# Nanobody swaps against a DUF2294 family protein

The target was a DUF2294 family protein from Chloroflexota.

Target sequence: MAQLQIVYLLRPGTQEQWRRLYQEVAESRREQFEESCRHMGITQVQVRLVQMLHSDLMLMTLHTREPQKTLQELASAERPFERWLRAQLQGLLGWNVQDVVTGLLDSQGDLIFTWSPKM

Starting nanobody: QVQLVESGGGLVQAGGSLRLSCAASGFTDYIIFMNWFRRAPGKEREFVAAITGSTGNTFYTDSVQGRFTISRDHAKNTVSLQMNSLRPEDTAVYYCAAIIIHDRRLRPYWGQGTRVTVSA

Co-folded model of the target and the binder:
């Protein structure tokens, strides 16, 4: 089981838009999201907003059995849900400002989304 | 003991060029982003450019797109900002900033700033 941590530098003033996006994922798009996670080998997700003095960050923690597959799928998947989510993220971020870290970071920021499969 | 040290500022005529540098030292883990911000007289700091530590992806504010280029020397933990076609409105103190994983936490760090003055 590996942890991928994706760190995004947020555009100023977009925190509420990020909260609304992940509320939509958790509610009206939950089944599509869960199917996407299953396909990508993702077994848990946490999303946190980290507020800093002059920068806000989004920290996405993905638990995966297949980290290389997960990274490939995140970059290239074309199912309707993944296209929709990519368009939302591009509108808020500009895809040019993100980085990926392996390993466990200590919990930081405001948890705005979490998911794991039901037992 | 993390330090960010900027250099390369100065006085230049409009249309000219400058290259800023920022060297990072004293960190124990990973540098996630290296960034440039600027503060013009009487204004708030604004984002200029960022580069990611692992992938080298870049982002620029609209007003500098096509004129400024951020780059990173991974071996030296140095970020540079090549500023071309400078305009008087680019006059500001330029700050290096970095987001670093230190003790498994994300932390921001700032340099002291380097002054850029663009004369008409």
């Amino acid at each position: 089981m590996a942890q991928l941590q994706i760190v995004y530098l947020l555009r100023p003033g977009t925190q509420e838009q990020w909260r609304r996006l992940y509320q939509e994922v958790a509610e009206s798009r939950r089944e599509q999201f869960e199917e996407s996670c299953r396909h990508m080998g993702i077994t848990q997700v946490q999303v946190r907003l980290v507020q800093m003095l002059h920068s806000d960050l989004m920290l996405m923690t993905l638990h995966t059995r297949e980290p290389q597959k997960t990274l490939q799928e995140l970059a290239s998947a074309e199912r309707p849900f993944e296209r929709w989510l990519r368009a939302q993220l591009q509108g808020l971020l500009g895809w040019n400002v993100q980085d990926v870290v392996t390993g466990l970071l200590d919990s930081q920021g405001d948890l705005i989304f979490t998911w794991s499969p039901k037992m | 003991q993390v330090q960010l040290v900027e250099s390369g500022g100065g006085l230049v005529q409009a249309g000219g060029s400058l290259r800023l540098s920022c060297a990072a030292s004293g960190f124990t883990d990973y540098i996630i982003f290296m960034n440039w911000f600027r503060r013009a007289p009487g204004k708030e700091r604004e984002f200029v450019a960022a580069i990611t530590g692992s992938t080298g992806n870049t982002f620029y504010t609209d007003s500098v797109q096509g004129r400024f280029t951020i780059s990173r020397d991974h071996a030296k933990n140095t970020v540079s900002l090549q500023m071309n076609s400078l305009r008087p409105e680019d006059t500001a103190v330029y700050y290096c900033a970095a987001i670093i994983i230190h003790d498994r936490r994300l932390r921001p760090y700032w340099g002291q700033g380097t002054r850029v003055t663009v004369s008409a």

All structures and binding effects here were computed, not measured.

## CDR1, CDR2 and the target's V97–D99 stretch

The first variant, T52→N + F59→D + R105→T, was predicted to bind far worse than the starting nanobody. Binder T52 and F59 had rested against target V97, while binder R105 only grazed the target. The variant could not be placed reliably, but putting polar and charged groups beside a valine plausibly spoiled a hydrophobic contact.

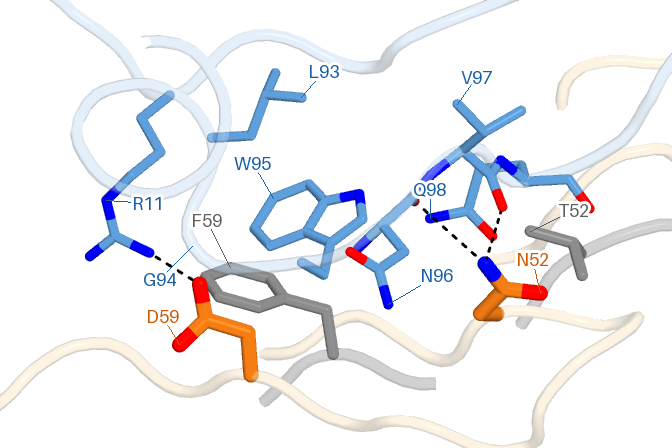
Binder F59→D + T52→N near target W95 and V97, with old side chains in gray, new ones in orange and target residues in blue. Only one of the repeated predictions is pictured each time, with dashes for its possible hydrogen bonds; a bond that most other predictions lack is treated as absent in the text.

F33→D + T52→S + D103→N gave a predicted loss. Binder F33 had lain across target V7, Y8, L9, L57, V97 and Q98, a largely nonpolar patch. Burying a carboxylate there is a likely cost, though no dependable model of the variant emerged.

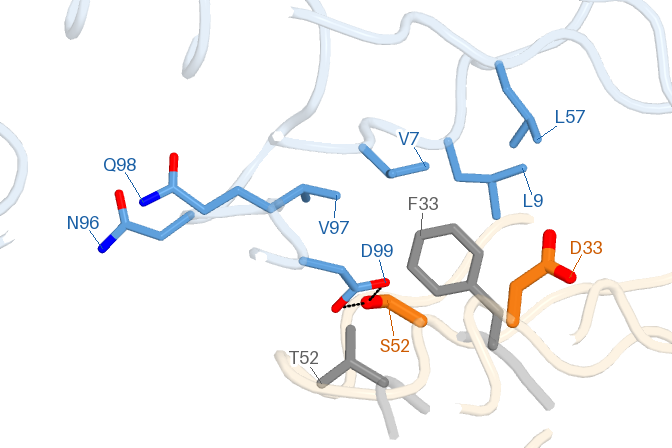
Binder F33→D + T52→S near target V7, L9, L57 and V97.

S54→K + T58→H + R107→E was predicted to impair binding severely. Binder S54 had hydrogen-bonded to target D99 through both backbone and side chain, whereas the other two positions hardly made contact. Lysine can pair with aspartate, but may have been too long to replace serine here. The new arrangement was too uncertain to tell.

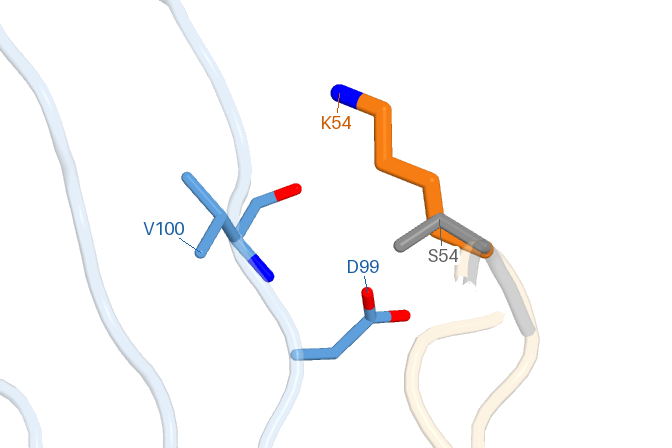
Binder S54→K near target D99 and V100, with the variant overlaid on the earlier design's pose.

F33→I + T52→S + P108→D was predicted to bind far better and became the incumbent, the base for further swaps. Binder P108 had simply leaned on target M52. The aspartate nestled along the target's M52–S55 loop, hydrogen-bonding to the backbone of L53, H54 and S55 and to the S55 side chain. Carboxylates are good acceptors for a loop's exposed amides, which may explain much of the gain.

The swaps came together, however, so none earns sole credit. Binder S52 traded packing against target V97 for a hydrogen bond to D99, and binder I33 kept only target V97 from the phenylalanine's broad footprint. Binder Y30 also gained bonds to the backbone of target T102 and G103.

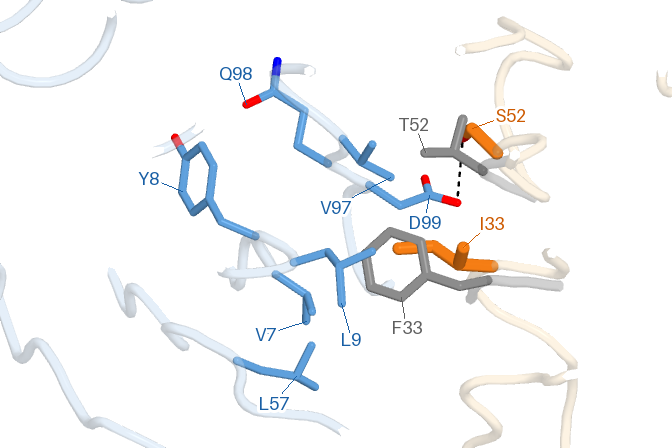
Binder F33→I + T52→S near target V7, L9, V97 and D99.

## CDR3 and its neighbors along the target's loops

F59→Y + L106→Y + D108→Y brought a large predicted loss against the new incumbent, with no trustworthy pose. Binder L106 had sat among target V7, L57 and L105, where a tyrosine might not fit. At binder position 108, a phenol presumably could not reproduce the carboxylate's hydrogen bonds.

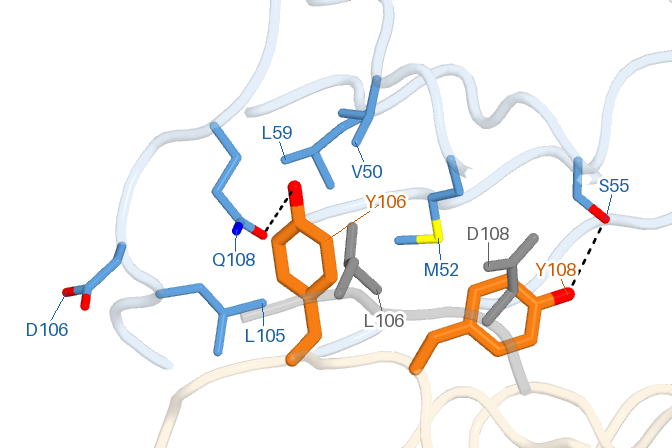
Binder L106→Y + D108→Y near target M52, S55, L105 and Q108.

With A50→Y + S52→Y + L106→K, the nanobody was predicted to bind much worse. Binder A50 had touched target V97, and binder S52 had bonded to target D99. The new contacts were unresolved, but the rings may have crowded that stretch while lysine brought charge into leucine's nonpolar surroundings.

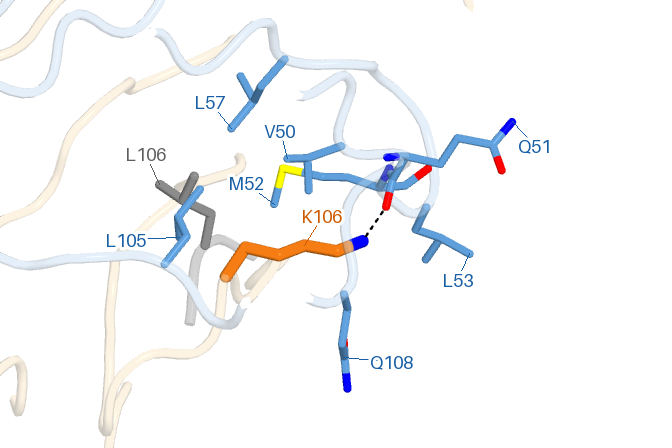
Binder L106→K near target M52, L57 and L105.

Y30→R + I33→L + S52→T left predicted binding about the same, so the incumbent stayed. Binder R30 kept the bond to the target T102 backbone but lost tyrosine's contacts with target V101 and G103. Binder L33 only brushed target V97, and binder T52 lay against target D99 without a hydrogen bond. These particular contacts appeared negotiable.

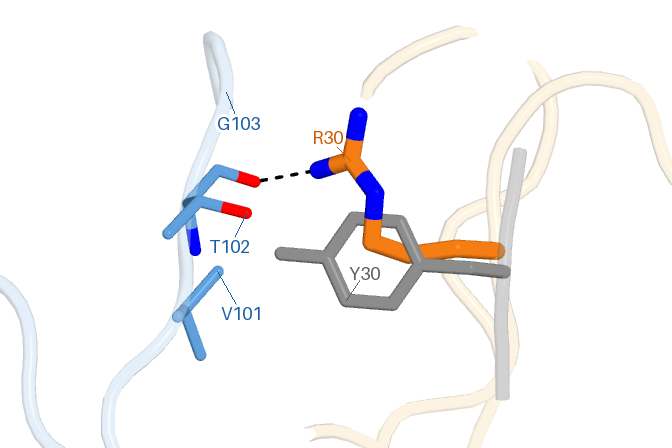
Binder Y30→R near target V101, T102 and G103.

I32→Y + F59→M + L106→N was predicted to impair binding greatly. Binder I32 had contacted target V7 and D99, and binder F59 had covered target W95 and V97. With the leucine also replaced, several hydrophobic contacts changed at once, and the model was too uncertain to show which mattered.

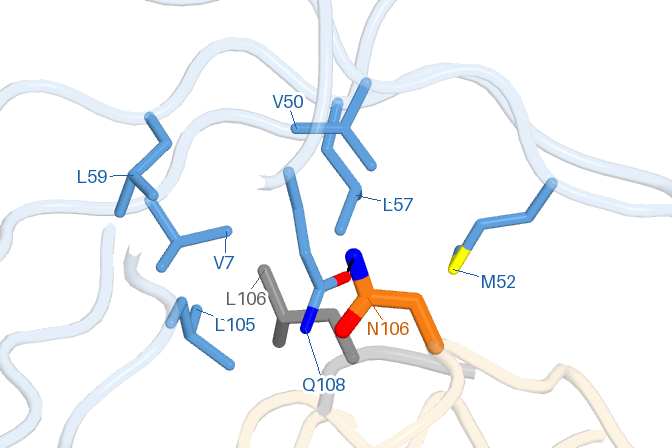
Binder L106→N near target V7, L57 and L105.

G53→N + I101→Y + R104→K was essentially neutral in the prediction and was not kept. Binder Y101 retained isoleucine's contacts with target V101 and L105, spread onto G103 and L104, and bonded to the L104 backbone. Binder K104 preserved the backbone pairing with target D106. Perhaps offsetting the additions, binder position 53 lost its backbone bond to target D99, and binder I99 came away from target M52.

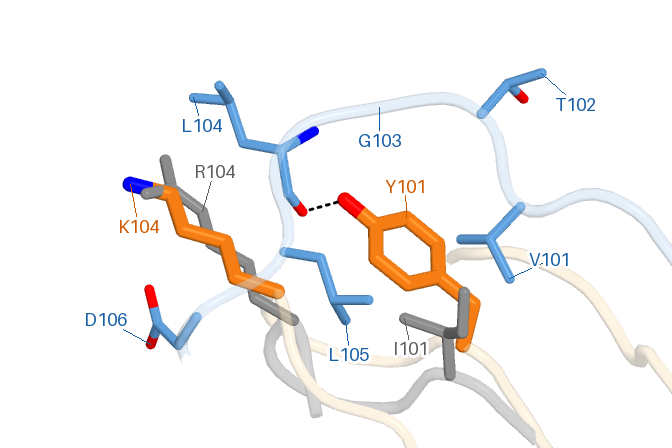
Binder I101→Y + R104→K along target V101–D106.

A steep predicted loss followed I33→V + I101→F + D108→H. No reliable complex was obtained, but binder position 101 had just tolerated an aromatic ring and position 33 a modest change. Suspicion therefore fell on the histidine, a poor stand-in for aspartate against the target's L53–S55 backbone.

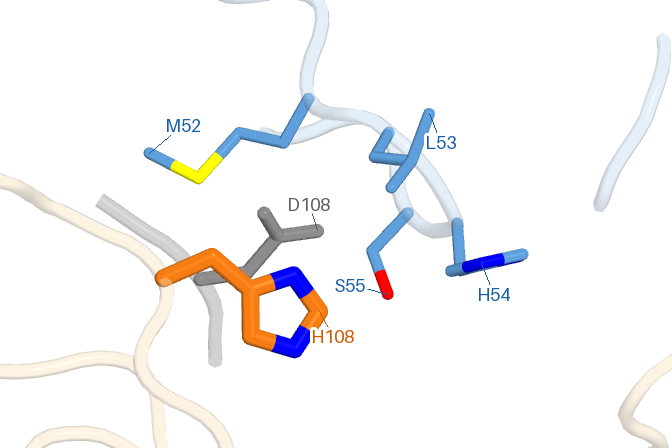
Binder D108→H beside target M52, L53, H54 and S55.

D103→G + L106→V + D108→A was predicted to bind far worse, and its placement was unclear. Binder D103 had made little contact, and valine kept position 106 hydrophobic. The simplest reading is that alanine at binder position 108 removed the side-chain hydrogen bonds to the target loop.

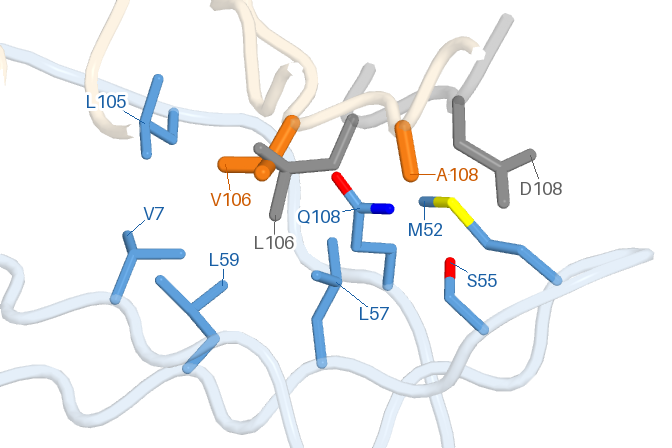
Binder L106→V + D108→A near target M52, S55, L57 and L105.

S52→K + L106→A + R107→Y was predicted to improve binding and became the incumbent. The swapped positions did not explain why. Binder K52 lost the bond to target D99, while binder A106 gave up leucine's packing and kept only its backbone bond to target Q108. Binder Y107, like the arginine before it, merely skimmed target M52.

Elsewhere, binder Y30 lost its bonds to the target backbone but joined binder I101 against target L104, and binder R104 gained a bond to the target G103 backbone. The binder may have settled differently against this loop.

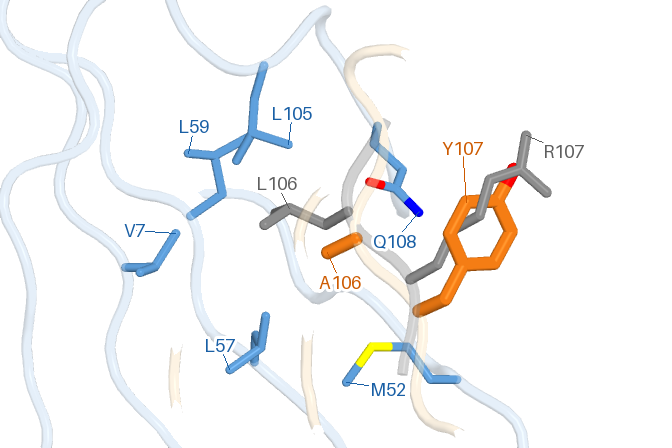
Binder L106→A + R107→Y near target M52, L57, L105 and Q108.

## The target's V101–Q108 and M52–S55 loops

I101→V + R104→N + A106→T produced a large predicted loss against this incumbent. Binder V101 still reached target L105 but no longer target V101 or L104. Binder N104 kept the backbone pairing with target D106, yet lost arginine's salt bridge to it and the bond to target G103. Binder T106 added packing against target L57 and a hydrogen bond to Q108, apparently too little to make up for the shorter side chains at the other two positions.

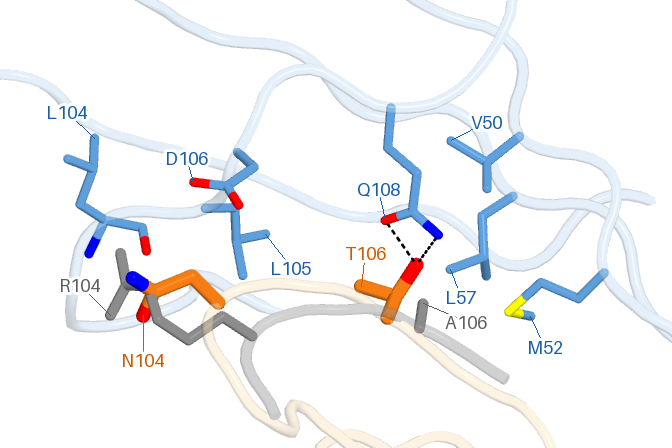
Binder R104→N + A106→T near target L57, L105, D106 and Q108.

Y30→V + F59→Y + D108→W was predicted to impair binding sharply and yielded no credible pose. Binder Y30 had spanned target D99, V101 and L104, a reach valine probably lacked, and binder F59 had rested on target W95. Tryptophan also put bulk where the carboxylate had engaged the target's M52–S55 loop.

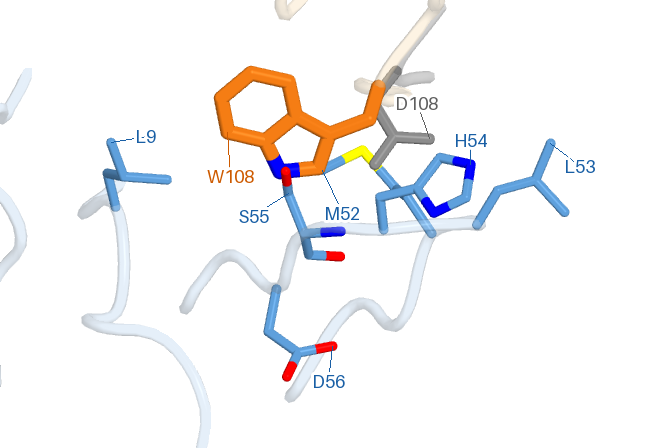
Binder D108→W near target M52–D56, with the variant superimposed on the earlier design's pose.

Y30→K + K52→T + D108→P was predicted to bind much worse. Its contacts could not be established, but a positive residue at binder position 30 and threonine at 52 had been tolerated together earlier. That pointed toward the restored proline, whose side chain cannot accept hydrogen bonds.

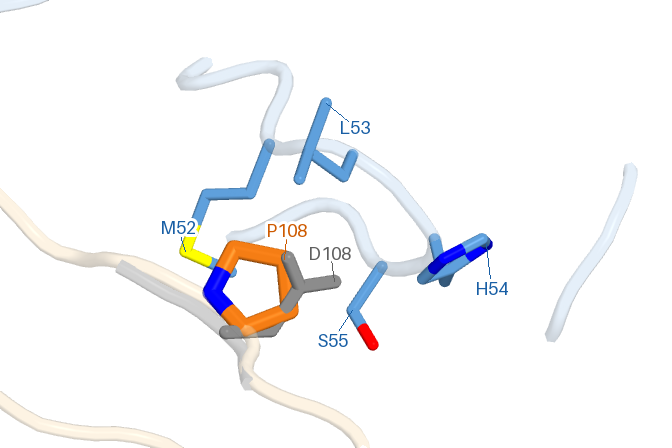
Binder D108→P near target M52–S55, with the variant overlaid on the earlier design's pose.

For Y30→F + R104→E + R105→G, the predicted loss was large. Binder R104 had formed a salt bridge with target D106, and binder R105 had lain against target Q108. Glutamate would be expected to repel that aspartate, and glycine could loosen CDR3, although there was no dependable structure to check either idea.

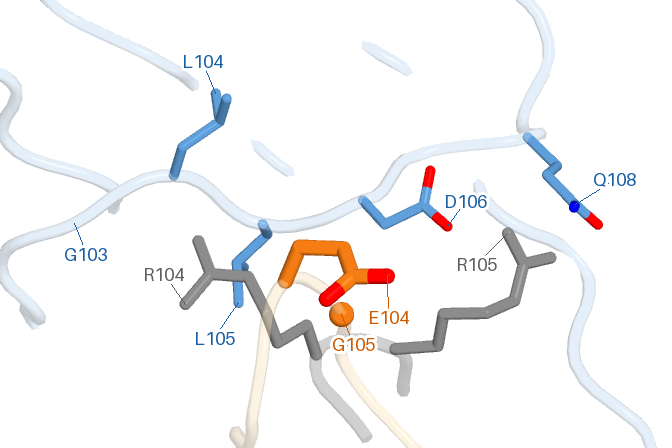
Binder R104→E + R105→G near target G103, D106 and Q108.

## The whole interface

The best design carried F33→I + T52→K + L106→A + R107→Y + P108→D. It was predicted to bind far better than the start, with moderate confidence in the modelled interface.

Final nanobody: QVQLVESGGGLVQAGGSLRLSCAASGFTDYIIIMNWFRRAPGKEREFVAAIKGSTGNTFYTDSVQGRFTISRDHAKNTVSLQMNSLRPEDTAVYYCAAIIIHDRRAYDYWGQGTRVTVSA

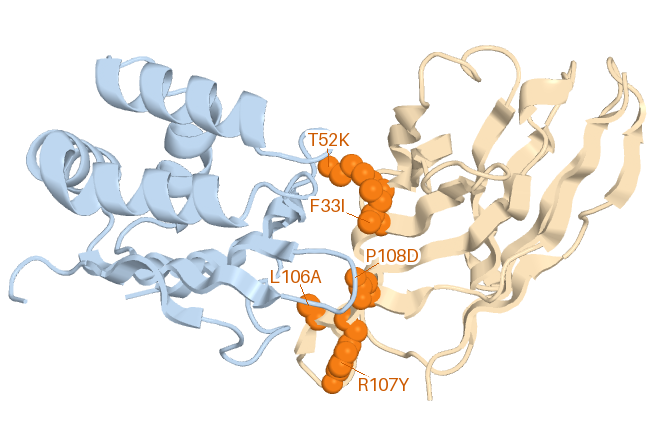
The final complex, with the target in pale blue, the binder in pale orange and side chains that differ from the start as orange spheres.

The predictions most consistently favor aspartate at binder position 108, facing the target's L53–S55 backbone. Every variant that replaced it was predicted to bind far worse, though it was never changed alone. Beside it, binder I99 and W110 supplied packing against target M52 and H54, respectively.

Along the target's V101–Q108 loop, they favor a large hydrophobic residue at binder position 101 and a long, positive one at 104, near target D106. Binder position 106 could keep its backbone bond to target Q108 with just alanine. Around target W95–D99, they favor nonpolar side chains at binder positions 33 and 59 and a small hydrogen-bond donor at 54. Binder positions 30 and 52 appeared more permissive.

With the caveat that all swaps came in groups, the predictions argue against losing binder D108, placing acids at binder positions 33, 59 or 104, shortening 101 and 104 together, or putting an aromatic or charged residue at 106.